Substitutions in an antibody Fv against a cyclophilin-like protein

The starting design was an antibody Fv that rested loops from both chains on a cyclophilin TM1367-like domain-containing protein from the TACK group. All structures and binding outcomes described here were computed, and none was measured experimentally.

Target sequence: MKRLRVYTKATGFVEIELLYDRNPKTVNAVLRVLPIESMALRWGDEVYFEVPVYIEKENAQEIVEKGDVAYWDTGHCICIFFGPTPATMRDEIRAAEPVNVFGRVIGDPEVFRRVRSGDKIRLELVRS

Starting design: VH: QVQLVQSGGGLVKPGGSLRLSCAASGFPFIYNDLSWIRQAPGKGLEWVSDILNDDGRTEYADFVKGRLTISRDNVKNSMYLHMNSLRVEDTAVYYCARVGPPFHVWGQGTLVTVSA VL: EIVMTQSPGTLSLSPGETATLSCRASQMLRGAFLAWYQQRRGQAPRLLIYGVSKRKTDTPDRFRGSGSGTDFILTISRLEPEDFAVYYCQYYYLGTLTFGQGTKLEIK

Predicted complex (target, then binder):
Amino acid sequence: MKRLRVYTKATGFVEIELLYDRNPKTVNAVLRVLPIESMALRWGDEVYFEVPVYIEKENAQEIVEKGDVAYWDTGHCICIFFGPTPATMRDEIRAAEPVNVFGRVIGDPEVFRRVRSGDKIRLELVRS
Amino acid sequence: QVQLVQSGGGLVKPGGSLRLSCAASGFPFIYNDLSWIRQAPGKGLEWVSDILNDDGRTEYADFVKGRLTISRDNVKNSMYLHMNSLRVEDTAVYYCARVGPPFHVWGQGTLVTVSA
Amino acid sequence: EIVMTQSPGTLSLSPGETATLSCRASQMLRGAFLAWYQQRRGQAPRLLIYGVSKRKTDTPDRFRGSGSGTDFILTISRLEPEDFAVYYCQYYYLGTLTFGQGTKLEIK
């Protein structure tokens, strides 16, 4: 199975497993543009960054799980969720609008709390 | 219901001070970035200041020149604009706003008049 | 710093016509954080379009946003009396919030 890794100075390398069965078109679209270098933005307990991916909602969902990695079509961003967001109402993790979940953080997603808006972020394929 | 309710405007002399208040309800205040935006009579919208949710970082427009200070109280779900050394050109309607996804909400506006 | 320049400053049209409002950025914009606001006389600004082209739920489908890079357009088809107002483009990225100077759409 292919894996991705994301790098910031604050977190070091963090690996991401791909969820092909959830949103396969989104997985393939992301793979085609790797490596990605971008700039991180914080939105509560979410880190997101612009990517050169231009696809629509697939099997999108608004409620996500801790460690979910998703594509947000409106902003053309990849989103990494690690806790409540400005859209969260109760004991949930909620995206701003439905997003295409295509990956899951391997390990403890709480490391992304160290990331600040403006930090450089890189996403790449892990060679096997 | 999601809303921002403003208070604290009024008439003040040049060199004076004023504090504007913005109380939030209906959304989780602590997770949100907030802004002050002003509009002078007959003029367009002008950004004044932001306060971010992640570490409380503040950003200011250049014309502020250290005279205006934004702050937030996450216990009271309130944001403030502390205005000092006011000038006639600061006369405007001041809006607090939550701008950006997933929703945009603006306060009703508060008039600040700086006049001798 | 990013400057947003709107044109025309004033646009005079009649109900039923189509308005085309332009917003030009001083440099290429990152992401789809461009929005369009409507402000009617005596009211707070109201969001119409976000992410360049996404209509807010209560925005009529006669409002359409488009553009990329430095050039952005708001098109209002089949103008209705309530559409005669001031329109602002707005950009937000990395804590920087900028408005265009506005386009006044007035009834001929």

Heavy- and light-chain residues carry the prefixes H: and L:, target residues have no prefix, and numbering is sequential along each chain. CDR-H1 lay against P84, P86 and M89, while CDR-H2 faced R42 and R116. In CDR-H3, H:P101 touched A96, and H:P102 touched W43 and A87. The light chain covered M39, L41, Y48, W72 and T74. Each design was made from, and compared with, the best one so far, called the template.

Design 1. Against the template, H:D55Y likely tied on binding. The CDR-H2 aspartate had only grazed R116, whereas the tyrosine packed against it. Elsewhere, L:F33 lost contact with L41, which may have offset any benefit. The substitution was not kept.

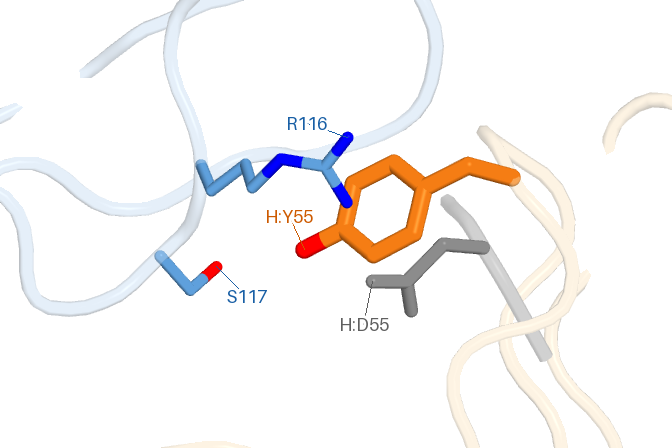
H:D55Y near R116 and S117, with the old side chain gray, the new one orange and target residues blue. The close-ups each come from a single predicted structure, whose polar contacts are dashed; some don't hold up in repeat predictions, and the text doesn't count them.

Design 2. For L:A32L with L:Y93K, the predicted outcome was a loss of affinity. L:A32 had brushed T74 and G75, and L:Y93 had rested on L41. The variant could not be placed reliably on the target, so crowding by leucine or a charge beside nonpolar L41 remained conjectures.

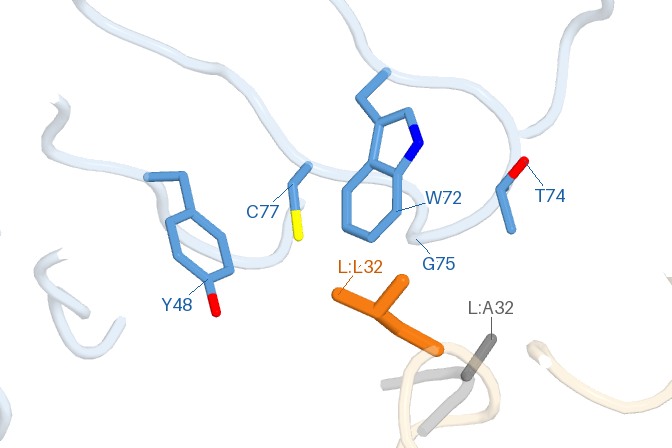
L:A32L laid onto the template's pose, near Y48, W72, T74, G75 and C77.

Design 3. L:G51E and L:L94Q were modeled together and appeared to impair binding. The glycine had made marginal contact with T74, and the leucine had packed against M39 and L41. Glutamine may have suited that hydrophobic patch poorly, but no dependable pose emerged, and neither substitution was tested alone.

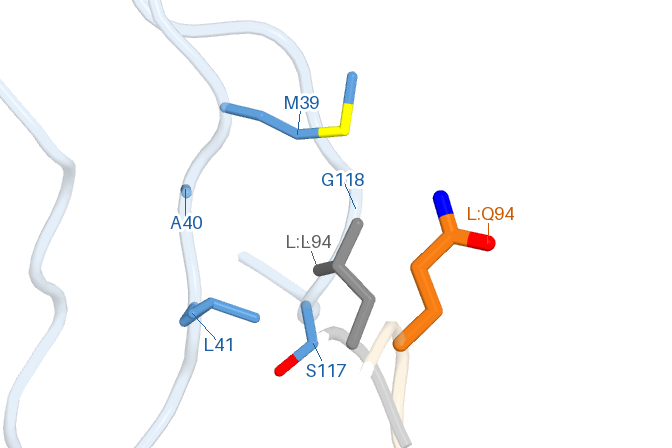
L:L94Q near M39, A40, L41, S117 and G118.

Design 4. The H:P101R variant was expected to bind more tightly than the template. Where proline had touched A96, arginine lay against W43, Y48 and W72 and formed a salt bridge with E46. Aromatic rings beside a carboxylate suit a long cationic side chain, which probably explained the gain. H:F103 also picked up A87 and A96 as H:P102 released A87. This became the template.

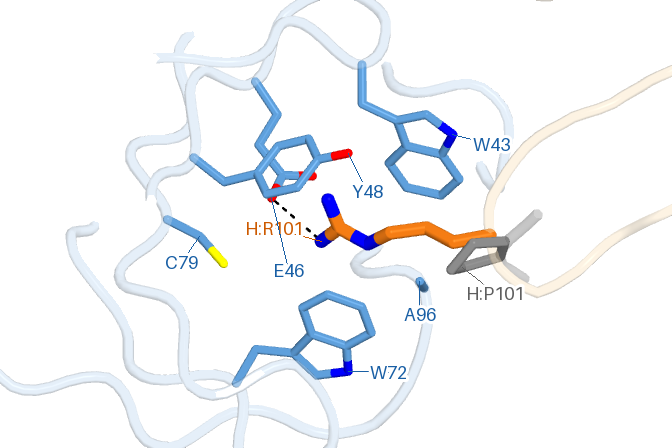
H:P101R among W43, E46, Y48, W72 and A96.

Design 5. Against the template, H:R57D likely lost on binding. The CDR-H2 arginine had scarcely reached R116, and the aspartate, despite its complementary charge, made no lasting contact with the target. These contacts did not explain the loss.

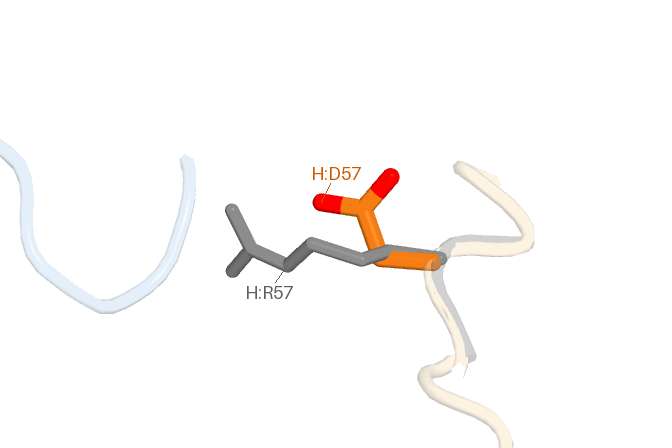
H:R57D with the old binder laid onto the new pose and no target residue close enough to draw.

Design 6. For H:R101K with L:A32G, the prediction was no change in affinity. Lysine preserved the aromatic contacts and the E46 salt bridge and also touched A96, suggesting that either long cation could serve. Glycine, like alanine, only skimmed T74 and G75. Neither substitution was kept.

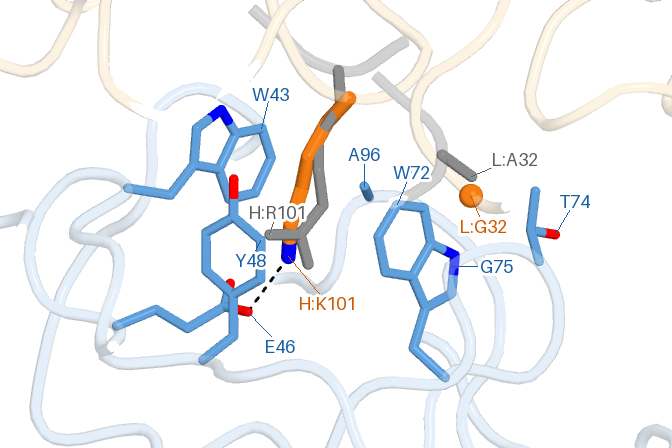
H:R101K and L:A32G with W43, E46, Y48, W72, T74, G75 and A96.

Design 7. When modeled, L:R30N appeared to enhance binding. The CDR-L1 arginine had made only glancing contact with M39 and E50. Asparagine packed against E50 and hydrogen-bonded to both it and the G75 backbone, so a short amide apparently fitted better than a long cation. L:A32 and L:K54 gained contacts with T74, and H:P102 regained A87, while H:R101 left Y48 and H:F103 left A87 and A96. The substitution was carried forward.

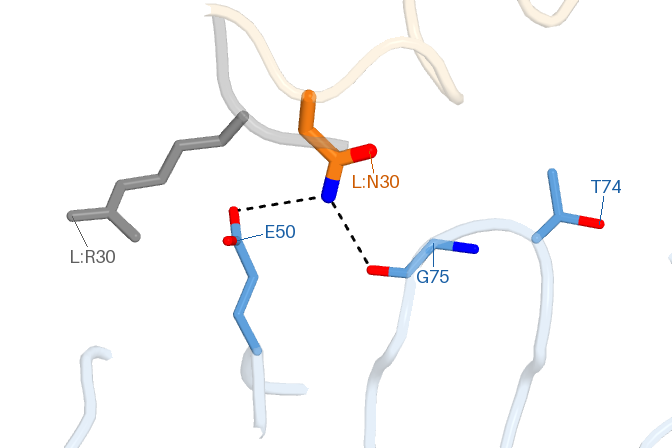
L:R30N near E50, T74 and G75, with the old binder laid onto the new pose.

Design 8. The variant with H:D33Q and H:R57D was expected to bind more tightly than the template. H:D33 had lacked a stable partner, but glutamine hydrogen-bonded to the G44 backbone. At H:57, a positive charge close to R116 gave way to a salt bridge with it. H:L52 and H:N53 also engaged R42. Since H:R57D alone had lost in design 5, its effect probably depended on context, perhaps on H:Q33 or L:N30 adjusting the pose. Both substitutions entered the template.

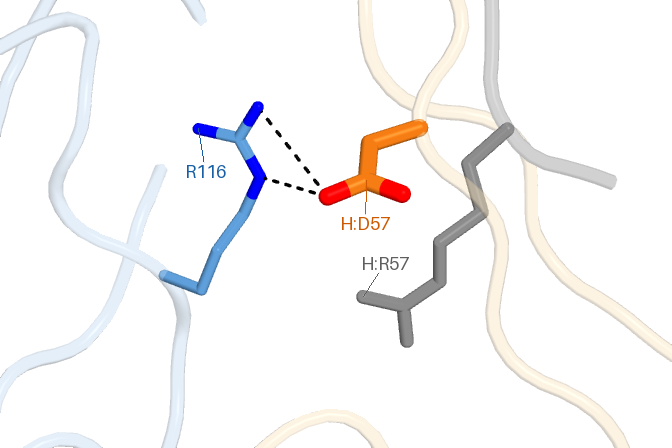
H:R57D beside R116.

Design 9. Against the template, H:G100T with L:T96R likely tied on binding. Unlike glycine, the new CDR-H3 threonine just reached W43, while neither residue at L:96 engaged the target. H:R98 gained a hydrogen bond to the P86 backbone, but H:P102 lost A96. The template stood.

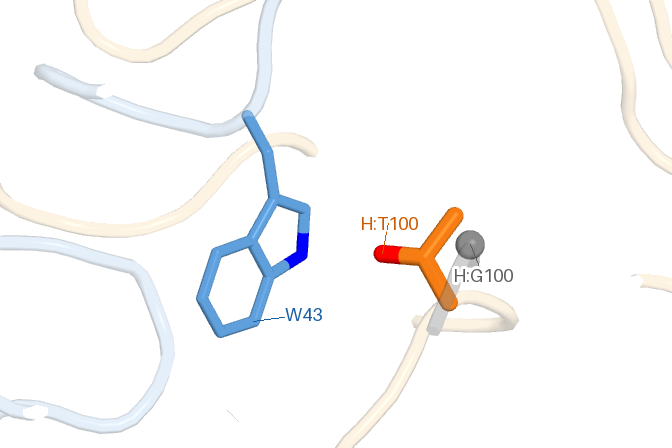
H:G100T beside W43.

Design 10. For H:G100T with H:H104D, the predicted outcome was unchanged affinity. Here H:T100 packed against P86 and hydrogen-bonded through its backbone to W43, contacts that glycine had lacked. H:104 had no steady partner before or after. L:Y93 gained hydrogen bonds to the M39 and E50 backbones, but H:P102 lost A96 and L:A32 lost W72, possibly an even exchange. The pair was set aside.

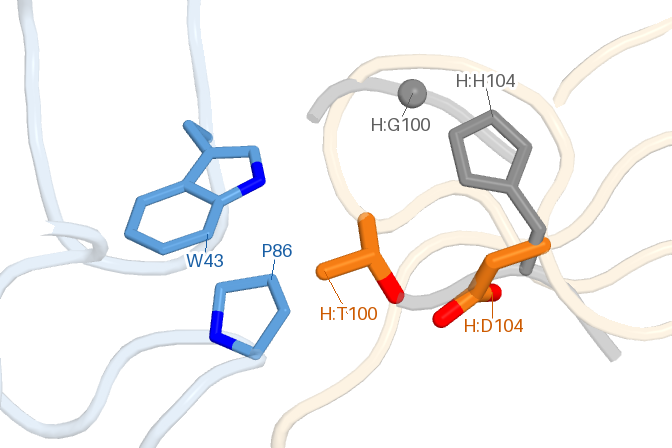
H:G100T and H:H104D with W43 and P86.

Design 11. Modeled alone, H:G100T appeared to leave binding unaffected. Threonine added packing against W43, and H:R98 again bonded to the P86 backbone. The loss of the H:P102 contact with A96 and of a salt bridge between L:K54 and E97 may have canceled those gains. The template kept its glycine.

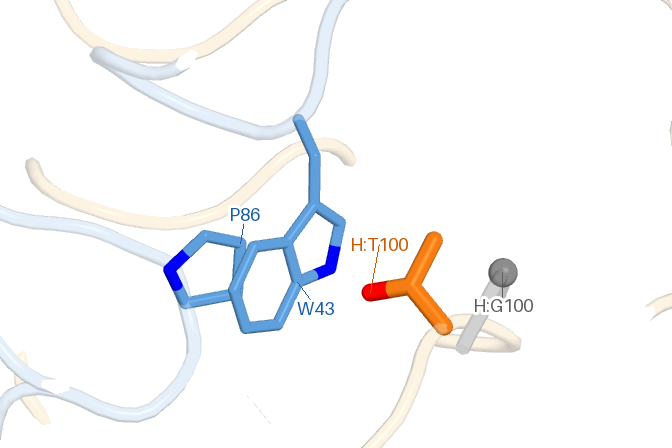
H:G100T near W43 and P86.

Design 12. The variant with H:L52A and H:R101F was expected to bind far less tightly than the template. Alanine lost the leucine's packing against R42 and R116, and neighboring H:N53 let go of R42, G44 and D45. Phenylalanine lay against A96 and E97, giving up the arginine's aromatic contacts and its salt bridge to E46. With both CDR-H2 and CDR-H3 disturbed, the loss could not be assigned to either substitution.

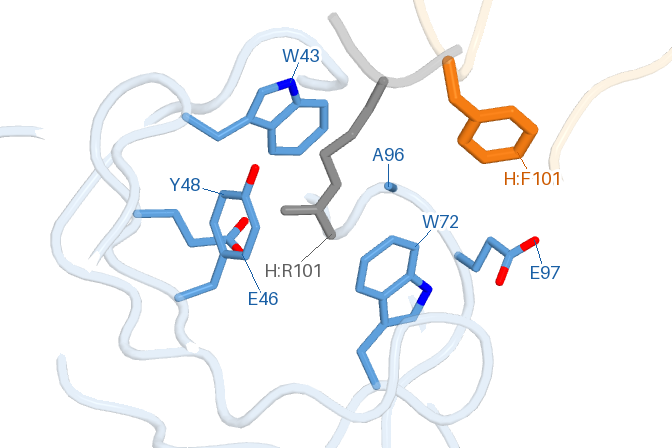
H:R101F with W43, E46, Y48, W72, A96 and E97.

Design 13. Against the template, H:G56D with H:G100T likely won on binding. H:G56 had made no persistent contact, whereas aspartate formed a salt bridge and a backbone hydrogen bond with R116. H:D54 gained a salt bridge with R42 and packing against R113, although it approached the like-charged D45. Meanwhile, H:N53 lost its hydrogen bond to R42, H:R101 its packing against W43, and H:P102 its contact with A96. The threonine only grazed W43 and had tied alone on this template, so the aspartate probably drove the gain. Both were carried forward.

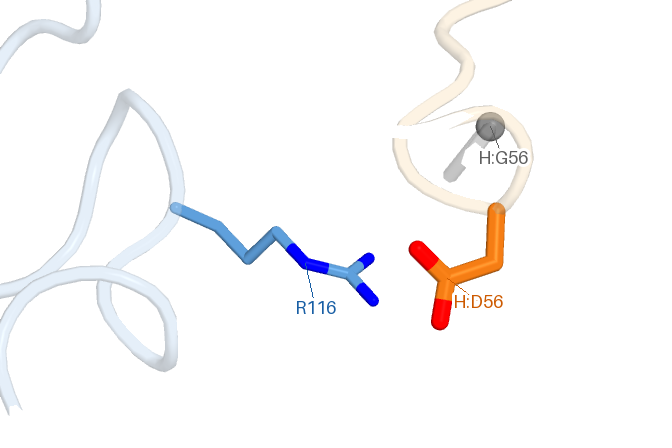
H:G56D beside R116.

Design 14. For H:T100A, the prediction was no change in affinity. Threonine had brushed W43, and alanine brushed W43 and P86, suggesting that the hydroxyl and branching contributed little. The template retained threonine.

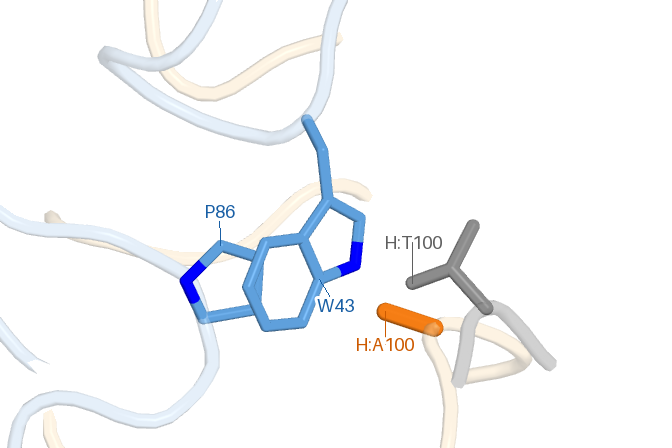
H:T100A near W43 and P86.

Design 15. In the model, H:P102D appeared to impair binding. Proline had rested on W43, but aspartate found no stable contact, and H:R101 and H:F103 packed against W43 instead. A flexible, charged residue was probably a poor replacement for a nonpolar ring that also constrained the loop.

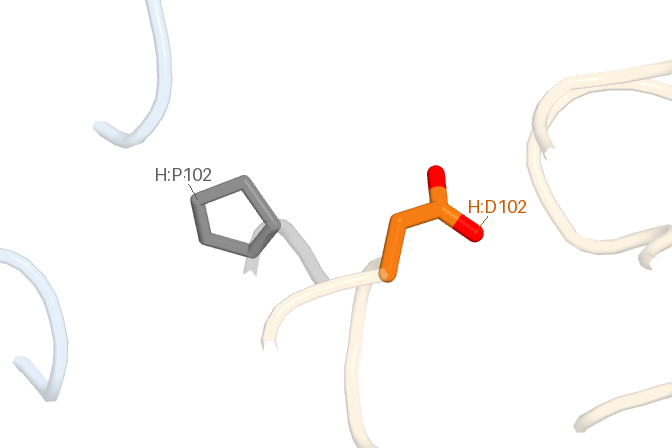
H:P102D with the old binder laid onto the new pose and no target residue near enough to show.

The best design overall was design 13, which was predicted to bind far better than the start, with a confidently modeled interface. It carried H:D33Q, H:G56D, H:R57D, H:G100T, H:P101R and L:R30N.

Final design: VH: QVQLVQSGGGLVKPGGSLRLSCAASGFPFIYNQLSWIRQAPGKGLEWVSDILNDDDDTEYADFVKGRLTISRDNVKNSMYLHMNSLRVEDTAVYYCARVTRPFHVWGQGTLVTVSA VL: EIVMTQSPGTLSLSPGETATLSCRASQMLNGAFLAWYQQRRGQAPRLLIYGVSKRKTDTPDRFRGSGSGTDFILTISRLEPEDFAVYYCQYYYLGTLTFGQGTKLEIK

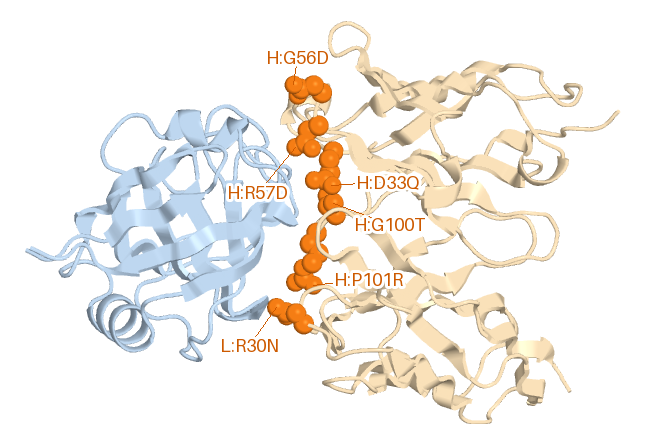
The final complex, with the target pale blue, the binder pale orange and side chains that differ from the start as orange spheres.

The predictions favored an acidic CDR-H2 against the target's arginines: H:D54 at R42 and R113, and H:D56 and H:D57 at R116, supported by the packing of H:L52. Charge alone was not enough, as H:D57 featured in a gain only on a later template and alongside H:Q33. At H:101 they favored arginine or lysine near E46 and the aromatic cluster, although the final model showed only a backbone hydrogen bond from H:R101 to W43. They also favored proline at H:102 against W43 and a short amide at L:30 beside E50 and G75, while H:100 tolerated glycine, threonine or alanine.

Hydrophobic contacts supplied much of the remaining interface, with H:P28 and H:Y31 on the loop from P84 to M89, L:F33 on Y48 and W72, and L:L94 on L41. The predictions argued against aspartate at H:102. Less certainly, because these substitutions came in pairs, they disfavored shortening H:L52, placing phenylalanine at H:101, enlarging L:A32, making L:G51 acidic, and putting charged or strongly polar side chains against M39 and L41.